# Editing a nanobody against toxin Y4kP

The target is toxin Y4kP from Hyphomicrobiales.

Target sequence: MSDRRIRWTLRALRRLDEIGAHIEQDNPAAAARVISRIVSAADMLVEQPAIGRVGRIKGTREAVLSDISYIIAYRVGRDIEILTIIHTSRRWPSAL

Starting nanobody, numbered sequentially: EVQLVESGGGLVQAGGSLRLSCVASGIEEPPIMMAWYRQPPGNERDWVATIVRTWTSYADSVKGRFTVSRDNAKNTLYLQMNSLEPEDTATYYCWDYYTNIWGQGTLVTVSS

The two are predicted to dock like this:
């Protein structure tokens, strides 16, 4: 039985909240769908930690959600650690 | 110090309903993101539902039957389970994604 779990950093949690709040201003149903899509994708990483590509920042991986234009930046260790959520049009952070 | 305590489990007939509660204590602020997971007998823990602020998401197997909600004033997470099926039999756990702690679990048994 796998002990691998999923952890969310404060940065990632705040990004998720910001994304939902921004979309909700114009389209509450879309906000719910996008948040659900991100959460479901993140939970899948427990089962398939290598599904994302090698990330731009050393030691990280990226799960690309091209349907909604977001990328989940994460680290694989004993647990899956969700580091941040980035919109594909935004400049990449220098550190995670 | 930080603790999650689940309650509300029990034995129920197929088609029935239960409401689970998870009380968080030892925290300074309401958690941003929490989830329910379940562990069927002899199996691994499976994701059930997550809530972020007010936005909810559900596993396909429970959509339309289960509803997650919370009361931040009471630091309590709820899972309303309707139209229960024998396949829903499991120990149900709540999870706080920030503190990375689990509760002790509450057993739900659905008989046919």
């Amino acid at each position: 039985m796998s002990d691998r779990r999923i952890r969310w950093t404060l940065r990632a949690l705040r990004r998720l909240d910001e994304i939902g709040a921004h979309i909700e201003q114009d389209n509450p149903a879309a906000a719910a769908r996008v948040i659900s899509r991100i959460v479901s994708a993140a939970d899948m990483l427990v089962e398939q930690p290598a599904i994302g590509r090698v990330g731009r920042i050393k030691g990280t991986r990226e799960a690309v959600l091209s349907d909604i234009s977001y990328i989940i930046a994460y680290r694989v260790g004993r647990d899956i650690e969700i580091l941040t959520i980035i919109h594909t049009s935004r400049r990449w952070p220098s550190a995670l | 110090e930080v603790q999650l305590v689940e309650s509300g489990g029990g034995l129920v007939q197929a088609g029935g309903s239960l409401r689970l509660s998870c009380v968080a204590s030892g925290i300074e602020e309401p958690p941003i993101m929490m989830a329910w997971y379940r562990q069927p007998p002899g199996n691994e823990r499976d994701w059930v539902a997550t809530i972020v602020r007010t936005w909810t998401s559900y596993a396909d197997s429970v959509k339309g039957r289960f509803t997650v909600s919370r009361d931040n004033a009471k630091n309590t997470l709820y899972l309303q389970m309707n139209s229960l099926e024998p396949e829903d039999t499991a120990t149900y756990y709540c999870w706080d994604y920030y503190t990375n702690i689990w509760g002790q679990g509450t057993l739900v048994t659905v008989s046919s």

All structures and binding effects here are model predictions, and experiments might show something different.

## The CDR2 and CDR3 side chains

The first candidate changes V to Y at position 52, in CDR2, and scores below its parent, the best design so far. Valine rests against target L16 and I35. Tyrosine keeps L16 and adds hydrogen bonds to target D17 and the L13 backbone, but leaves I35, while binder I32 and W55 lose contacts. The larger ring may disturb its neighbours.

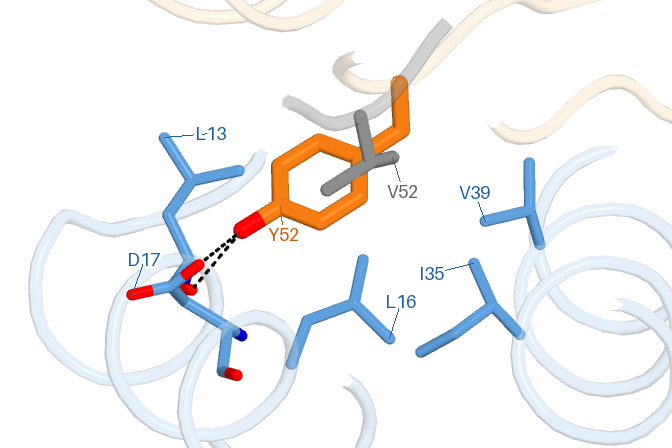
V to Y at position 52, with the old side chain gray, the new one orange, and target L13, L16, D17 and I35 blue. These views use one predicted model apiece and draw its polar contacts as dashes; the text counts only contacts that most of the models share.

With Y to W at position 98, in CDR3, predicted binding is essentially unchanged, and the parent stays. Either ring covers target L10 and L13, so the larger one finds no new partner, and a few contacts lapse elsewhere.

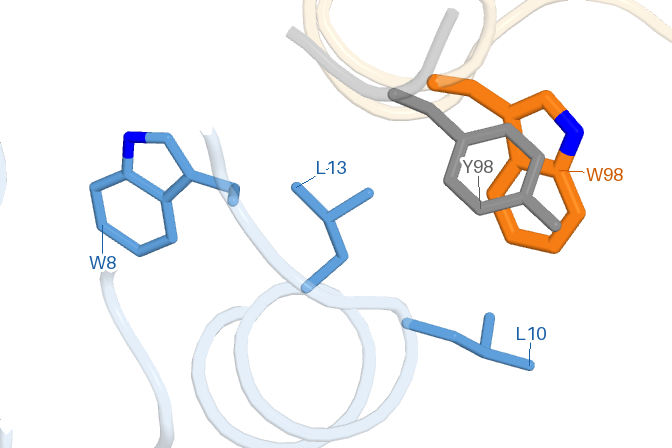
Y to W at position 98, beside target W8, L10 and L13.

Combining I to V at position 32, S to R at position 57 and Y to N at position 97 underperforms in silico. Binder N97 retains a hydrogen bond to target D43 but loses tyrosine's contacts with I6 and W8, including a backbone hydrogen bond. The nanobody also docks differently, so no single edit can be blamed.

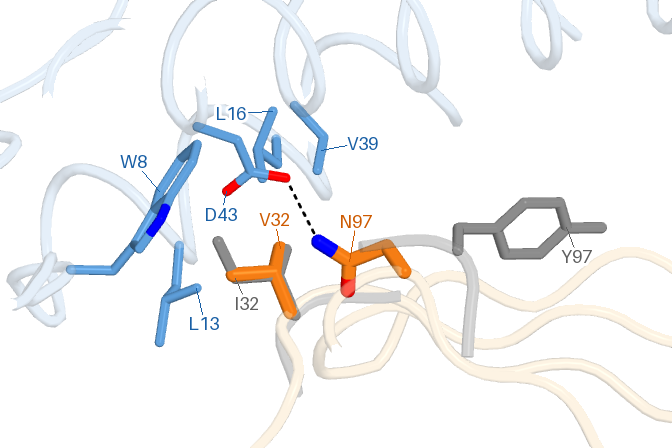
Y to N at position 97 and I to V at position 32, near target W8, L13 and D43, with the parent overlaid on the new pose.

R to Y at position 53, in CDR2, is predicted to be severely damaging. Arginine forms a salt bridge with target D17, whereas the tyrosine candidate cannot be placed reliably on the target. The lost charge, the rigid ring or both could be responsible.

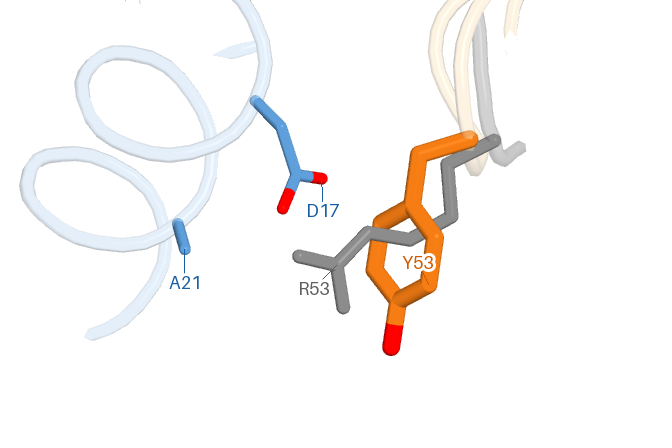
R to Y at position 53, overlaid on the parent's pose near target D17 and A21.

A candidate with R to H at position 53 and Y to F at position 98 scores far below the parent. The edits affect the bridge to target D17 and the ring against L10 and L13, and no dependable complex emerges. The previous result casts suspicion on position 53, although neither edit is isolated.

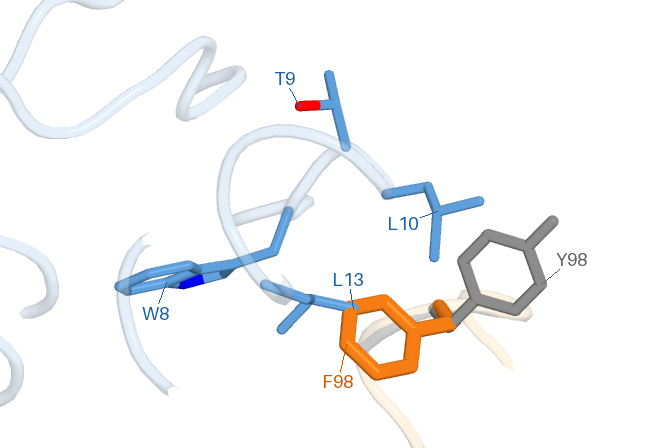
Y to F at position 98, overlaid on the parent's pose near target L10 and L13.

## The loops facing the target helices

Together, T to R at position 54, S to R at position 57 and W to M at position 95 improve predicted binding, and this candidate becomes the parent. Where threonine only grazes target E24, R54 forms a salt bridge. Binder R57 keeps serine's contact with target S36, reaches V39 and pairs with D43, while M95 gives up tryptophan's contact with target R5. The new charge pairs plausibly help, but the credit cannot be divided.

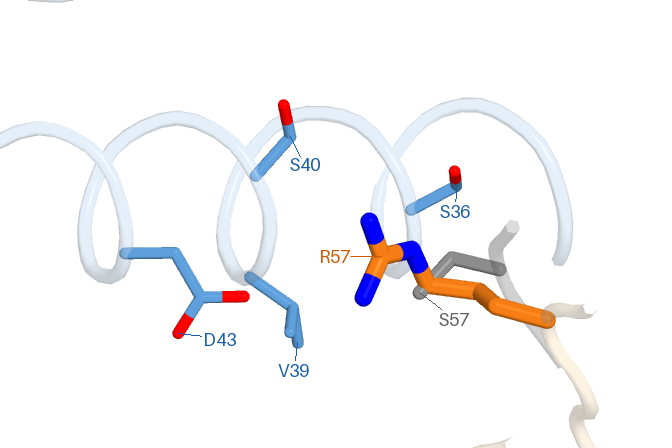
S to R at position 57, beside target S36, V39 and D43.

Predicted binding is sharply reduced by I to E at position 32, R to H at position 53 and Y to I at position 97. In the parent, these positions meet target L13 and R14, D17, and I6 and W8, respectively. The candidate has no trustworthy docking arrangement, so its contacts cannot identify the cause.

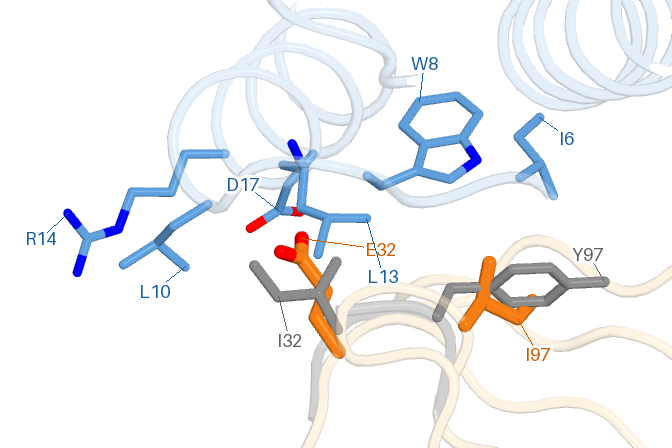
Y to I at position 97 and I to E at position 32, overlaid on the parent's pose near target W8, L13 and R14.

The combination of I to E at position 32, V to W at position 52 and R to Y at position 53 is far inferior by the score. Binder W52 preserves valine's contacts with target L16 and I35, but E32 hardly reaches target L13, and Y53 lies against D17 without a salt bridge. Poorer hydrophobic packing and the lost charge pair may outweigh the hydrogen bonds gained elsewhere.

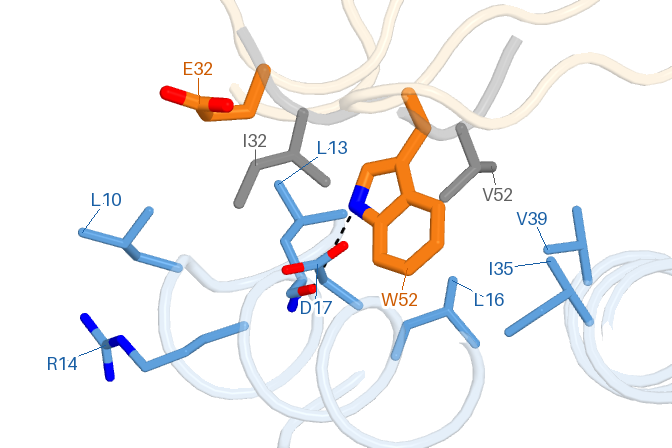
V to W at position 52 and I to E at position 32, among target L13, R14, L16 and I35.

On its own, R to I at position 57 outperforms the parent in silico and is carried forward. Isoleucine keeps the contacts with target S36 and V39 while dropping the salt bridge to D43. That bridge is therefore dispensable. A compact hydrophobic side chain probably suits the surface around V39 better than a flexible, charged one that is costly to remove from water.

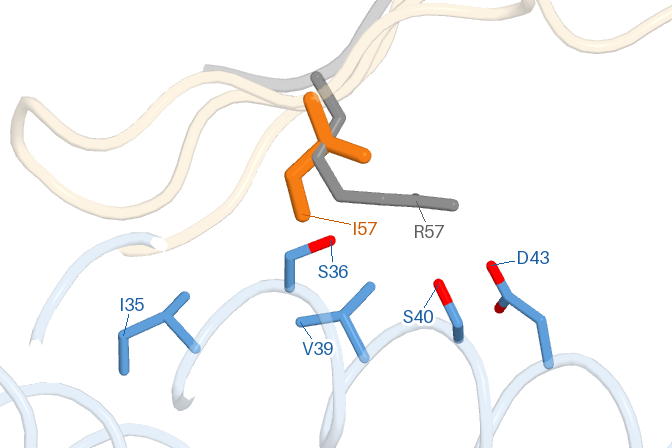
R to I at position 57, beside target S36, V39 and D43.

## The target strand and neighbouring helix

R to E at position 53 with N to G at position 100 is predicted to be tolerated, though neither edit is kept. Glycine exchanges asparagine's contact with target R7 for a backbone hydrogen bond to R5. Binder E53 still touches target D17 but cannot form a salt bridge with it, and binder R54 now does so. This compensation may explain why a charge reversal costs so little.

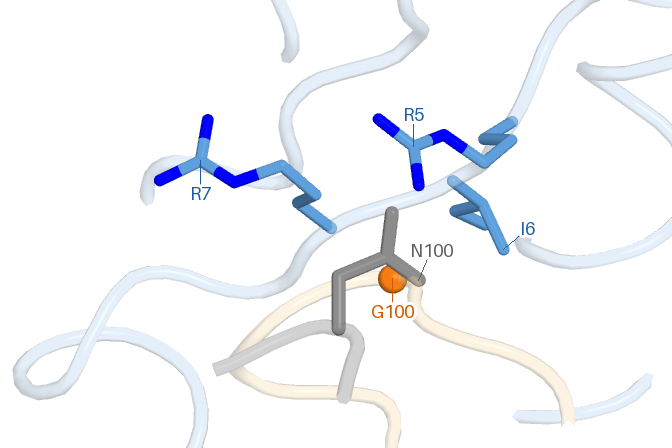
N to G at position 100, beside target R5, I6 and R7.

Pairing Y to F at position 97 with N to E at position 100 reduces predicted binding. Binder E100 turns a packing contact with target R7 into a salt bridge, but F97 loses target I6 and the backbone hydrogen bond to W8. Either edit could be responsible, and a new charge pair evidently guarantees no gain.

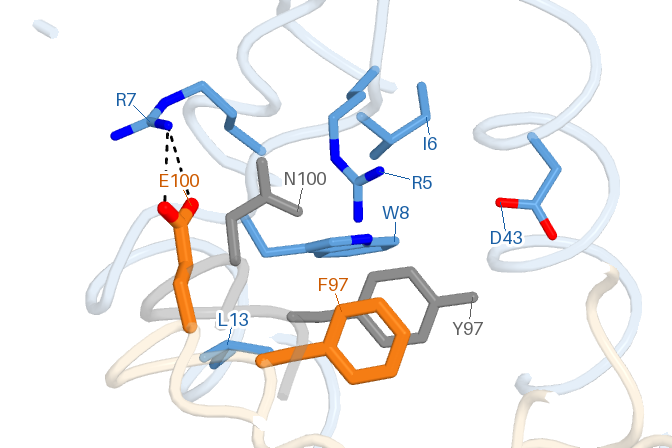
Y to F at position 97 and N to E at position 100, along target I6, R7 and W8.

The candidate carrying M to I at position 33, R to Y at position 53 and I to N at position 57 underperforms badly in silico. Positions 33 and 57 both lose target V39, and position 53 loses its salt bridge to D17. New hydrogen bonds to target S36 and the L13 backbone appear to be poor compensation.

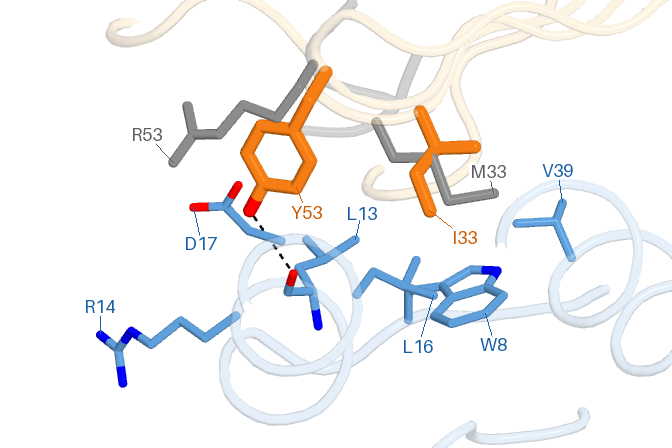
M to I at position 33 and R to Y at position 53, near target W8, L13, D17 and V39.

Changing I to W at position 32, M to I at position 33 and R to F at position 54 scores far below the parent. In CDR1, W32 loses hold of target L13 and R14, and the shorter I33 misses V39. Binder F54 touches target E24 but cannot complement its charge. Any of these losses may contribute.

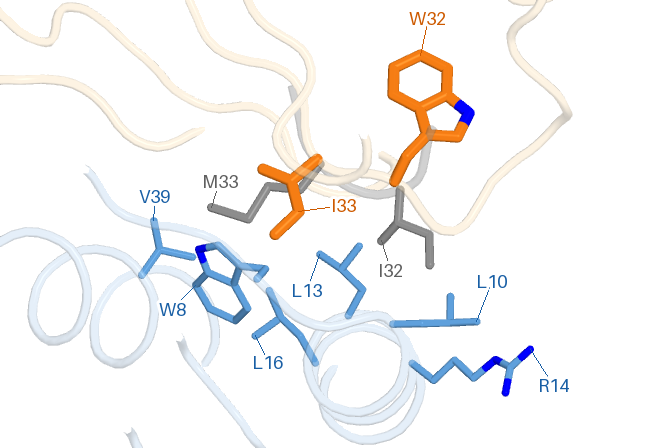
M to I at position 33 and I to W at position 32, near target W8, L13, R14 and V39.

N to R at position 100 scores about level with the parent and is not adopted. Arginine keeps the contact with target R7 and adds a hydrogen bond to the I6 backbone, but repulsion from nearby target R5 may cancel the benefit.

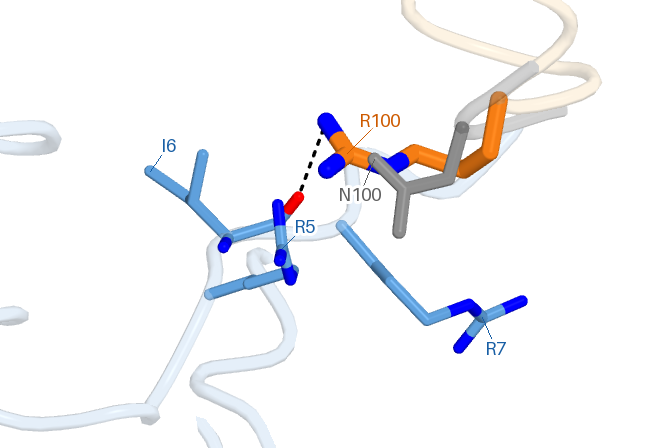
N to R at position 100, beside target R5, I6 and R7.

## The CDR1 and CDR3 contacts

A candidate with I to R at position 32, R to K at position 54 and Y to I at position 97 is inferior by the score. Lysine preserves the bridge to target E24, but R32 leaves target L13 and R14 for D17, and I97 moves from the target strand to L13. The nanobody shifts, and binder M33 and V52 lose hydrophobic contacts, which may explain the decline.

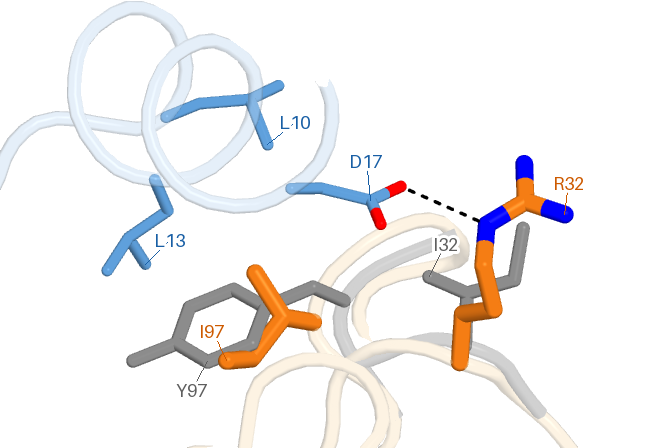
Y to I at position 97 and I to R at position 32, near target L10, L13 and D17, with the parent overlaid on the new pose.

Y to A at position 97 leaves predicted binding about unchanged, and the parent is retained. Alanine only brushes target W8, giving up tyrosine's packing against I6 and W8 and the backbone hydrogen bond. These contacts seem to contribute little net benefit, despite their extent.

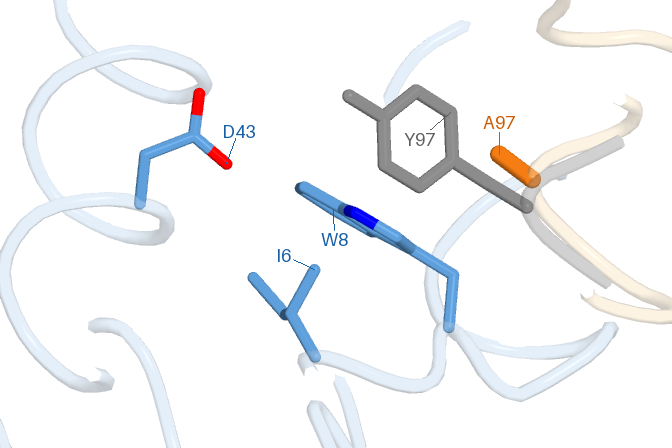
Y to A at position 97, near target I6, W8 and D43.

Made together, Y to A at position 97 and N to R at position 100 are predicted to be advantageous, and both are carried forward. Binder A97 again skims target W8. Binder R100 rests on target R7 and, despite the like charges of R5 and R7, forms a salt bridge with target D79 that the single edit lacks. Since each edit alone is roughly neutral, removing the ring may let CDR3 settle where arginine can reach this partner.

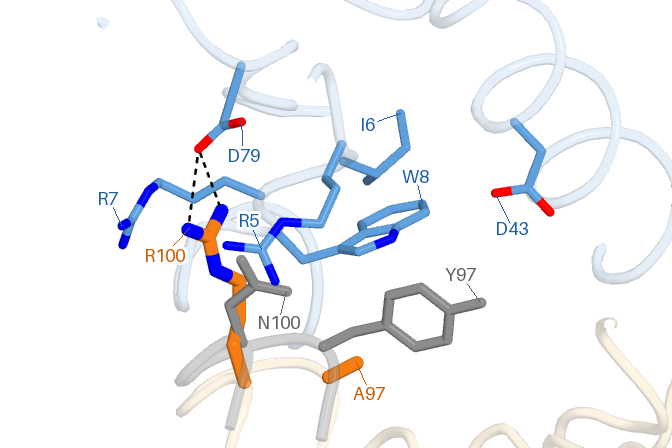
N to R at position 100 and Y to A at position 97, near target R5, R7, W8 and D79.

I to V at position 32 with R to E at position 54 greatly reduces predicted binding. Valine loses target R14 and scarcely reaches L13, while glutamate forfeits the bridge to target E24 and finds no stable partner. Charge repulsion and weaker packing may both contribute.

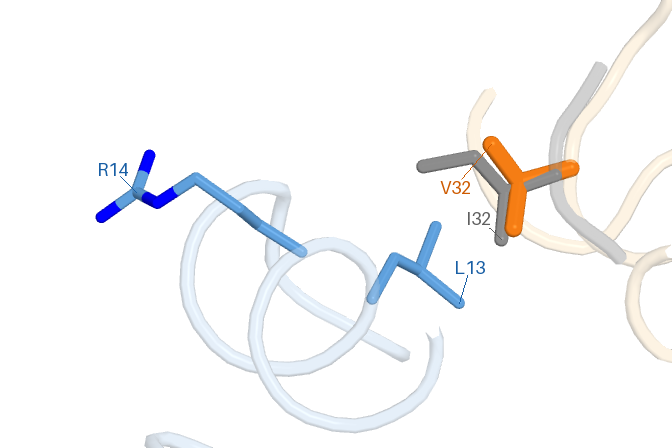
I to V at position 32, beside target L13 and R14.

## The whole interface

The best design carries T to R at position 54, S to I at position 57, W to M at position 95, Y to A at position 97 and N to R at position 100. It scores far above the start, and its interface is predicted with confidence.

Final sequence: EVQLVESGGGLVQAGGSLRLSCVASGIEEPPIMMAWYRQPPGNERDWVATIVRRWTIYADSVKGRFTVSRDNAKNTLYLQMNSLEPEDTATYYCMDAYTRIWGQGTLVTVSS

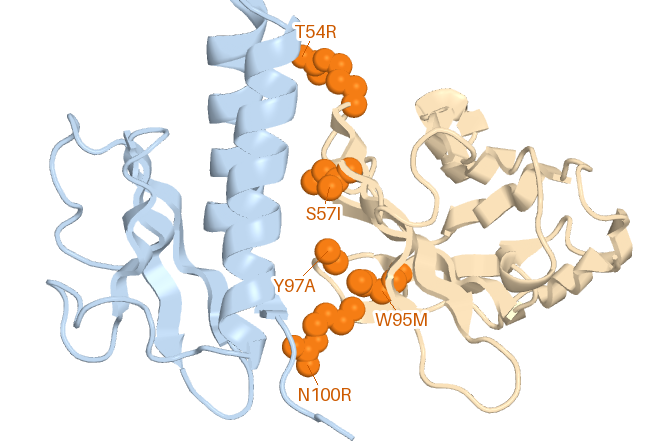
The final complex, with the target pale blue, the binder pale orange and side chains that differ from the start as orange spheres.

The predictions favor hydrophobic side chains on the target's exposed nonpolar surface: binder I32 and M33 against L13, V52 against L16 and I35, I57 against V39, and tyrosine or tryptophan at position 98 over L10 and L13. Binder W55 spans target G20, A21, E24, A32 and I35, although no edit tests it. Around this core, they favor arginines at positions 53 and 54 for target D17 and E24, and arginine at position 100 for target D79 when position 97 is alanine.

They disfavor tyrosine at positions 52 and 53. With less certainty, because the edits come in combinations, they also argue against histidine at position 53, replacing I32 or M33, and removing the positive charge at position 54. Extra hydrogen bonds or salt bridges generally bring no predicted gain when they come at the expense of the hydrophobic core.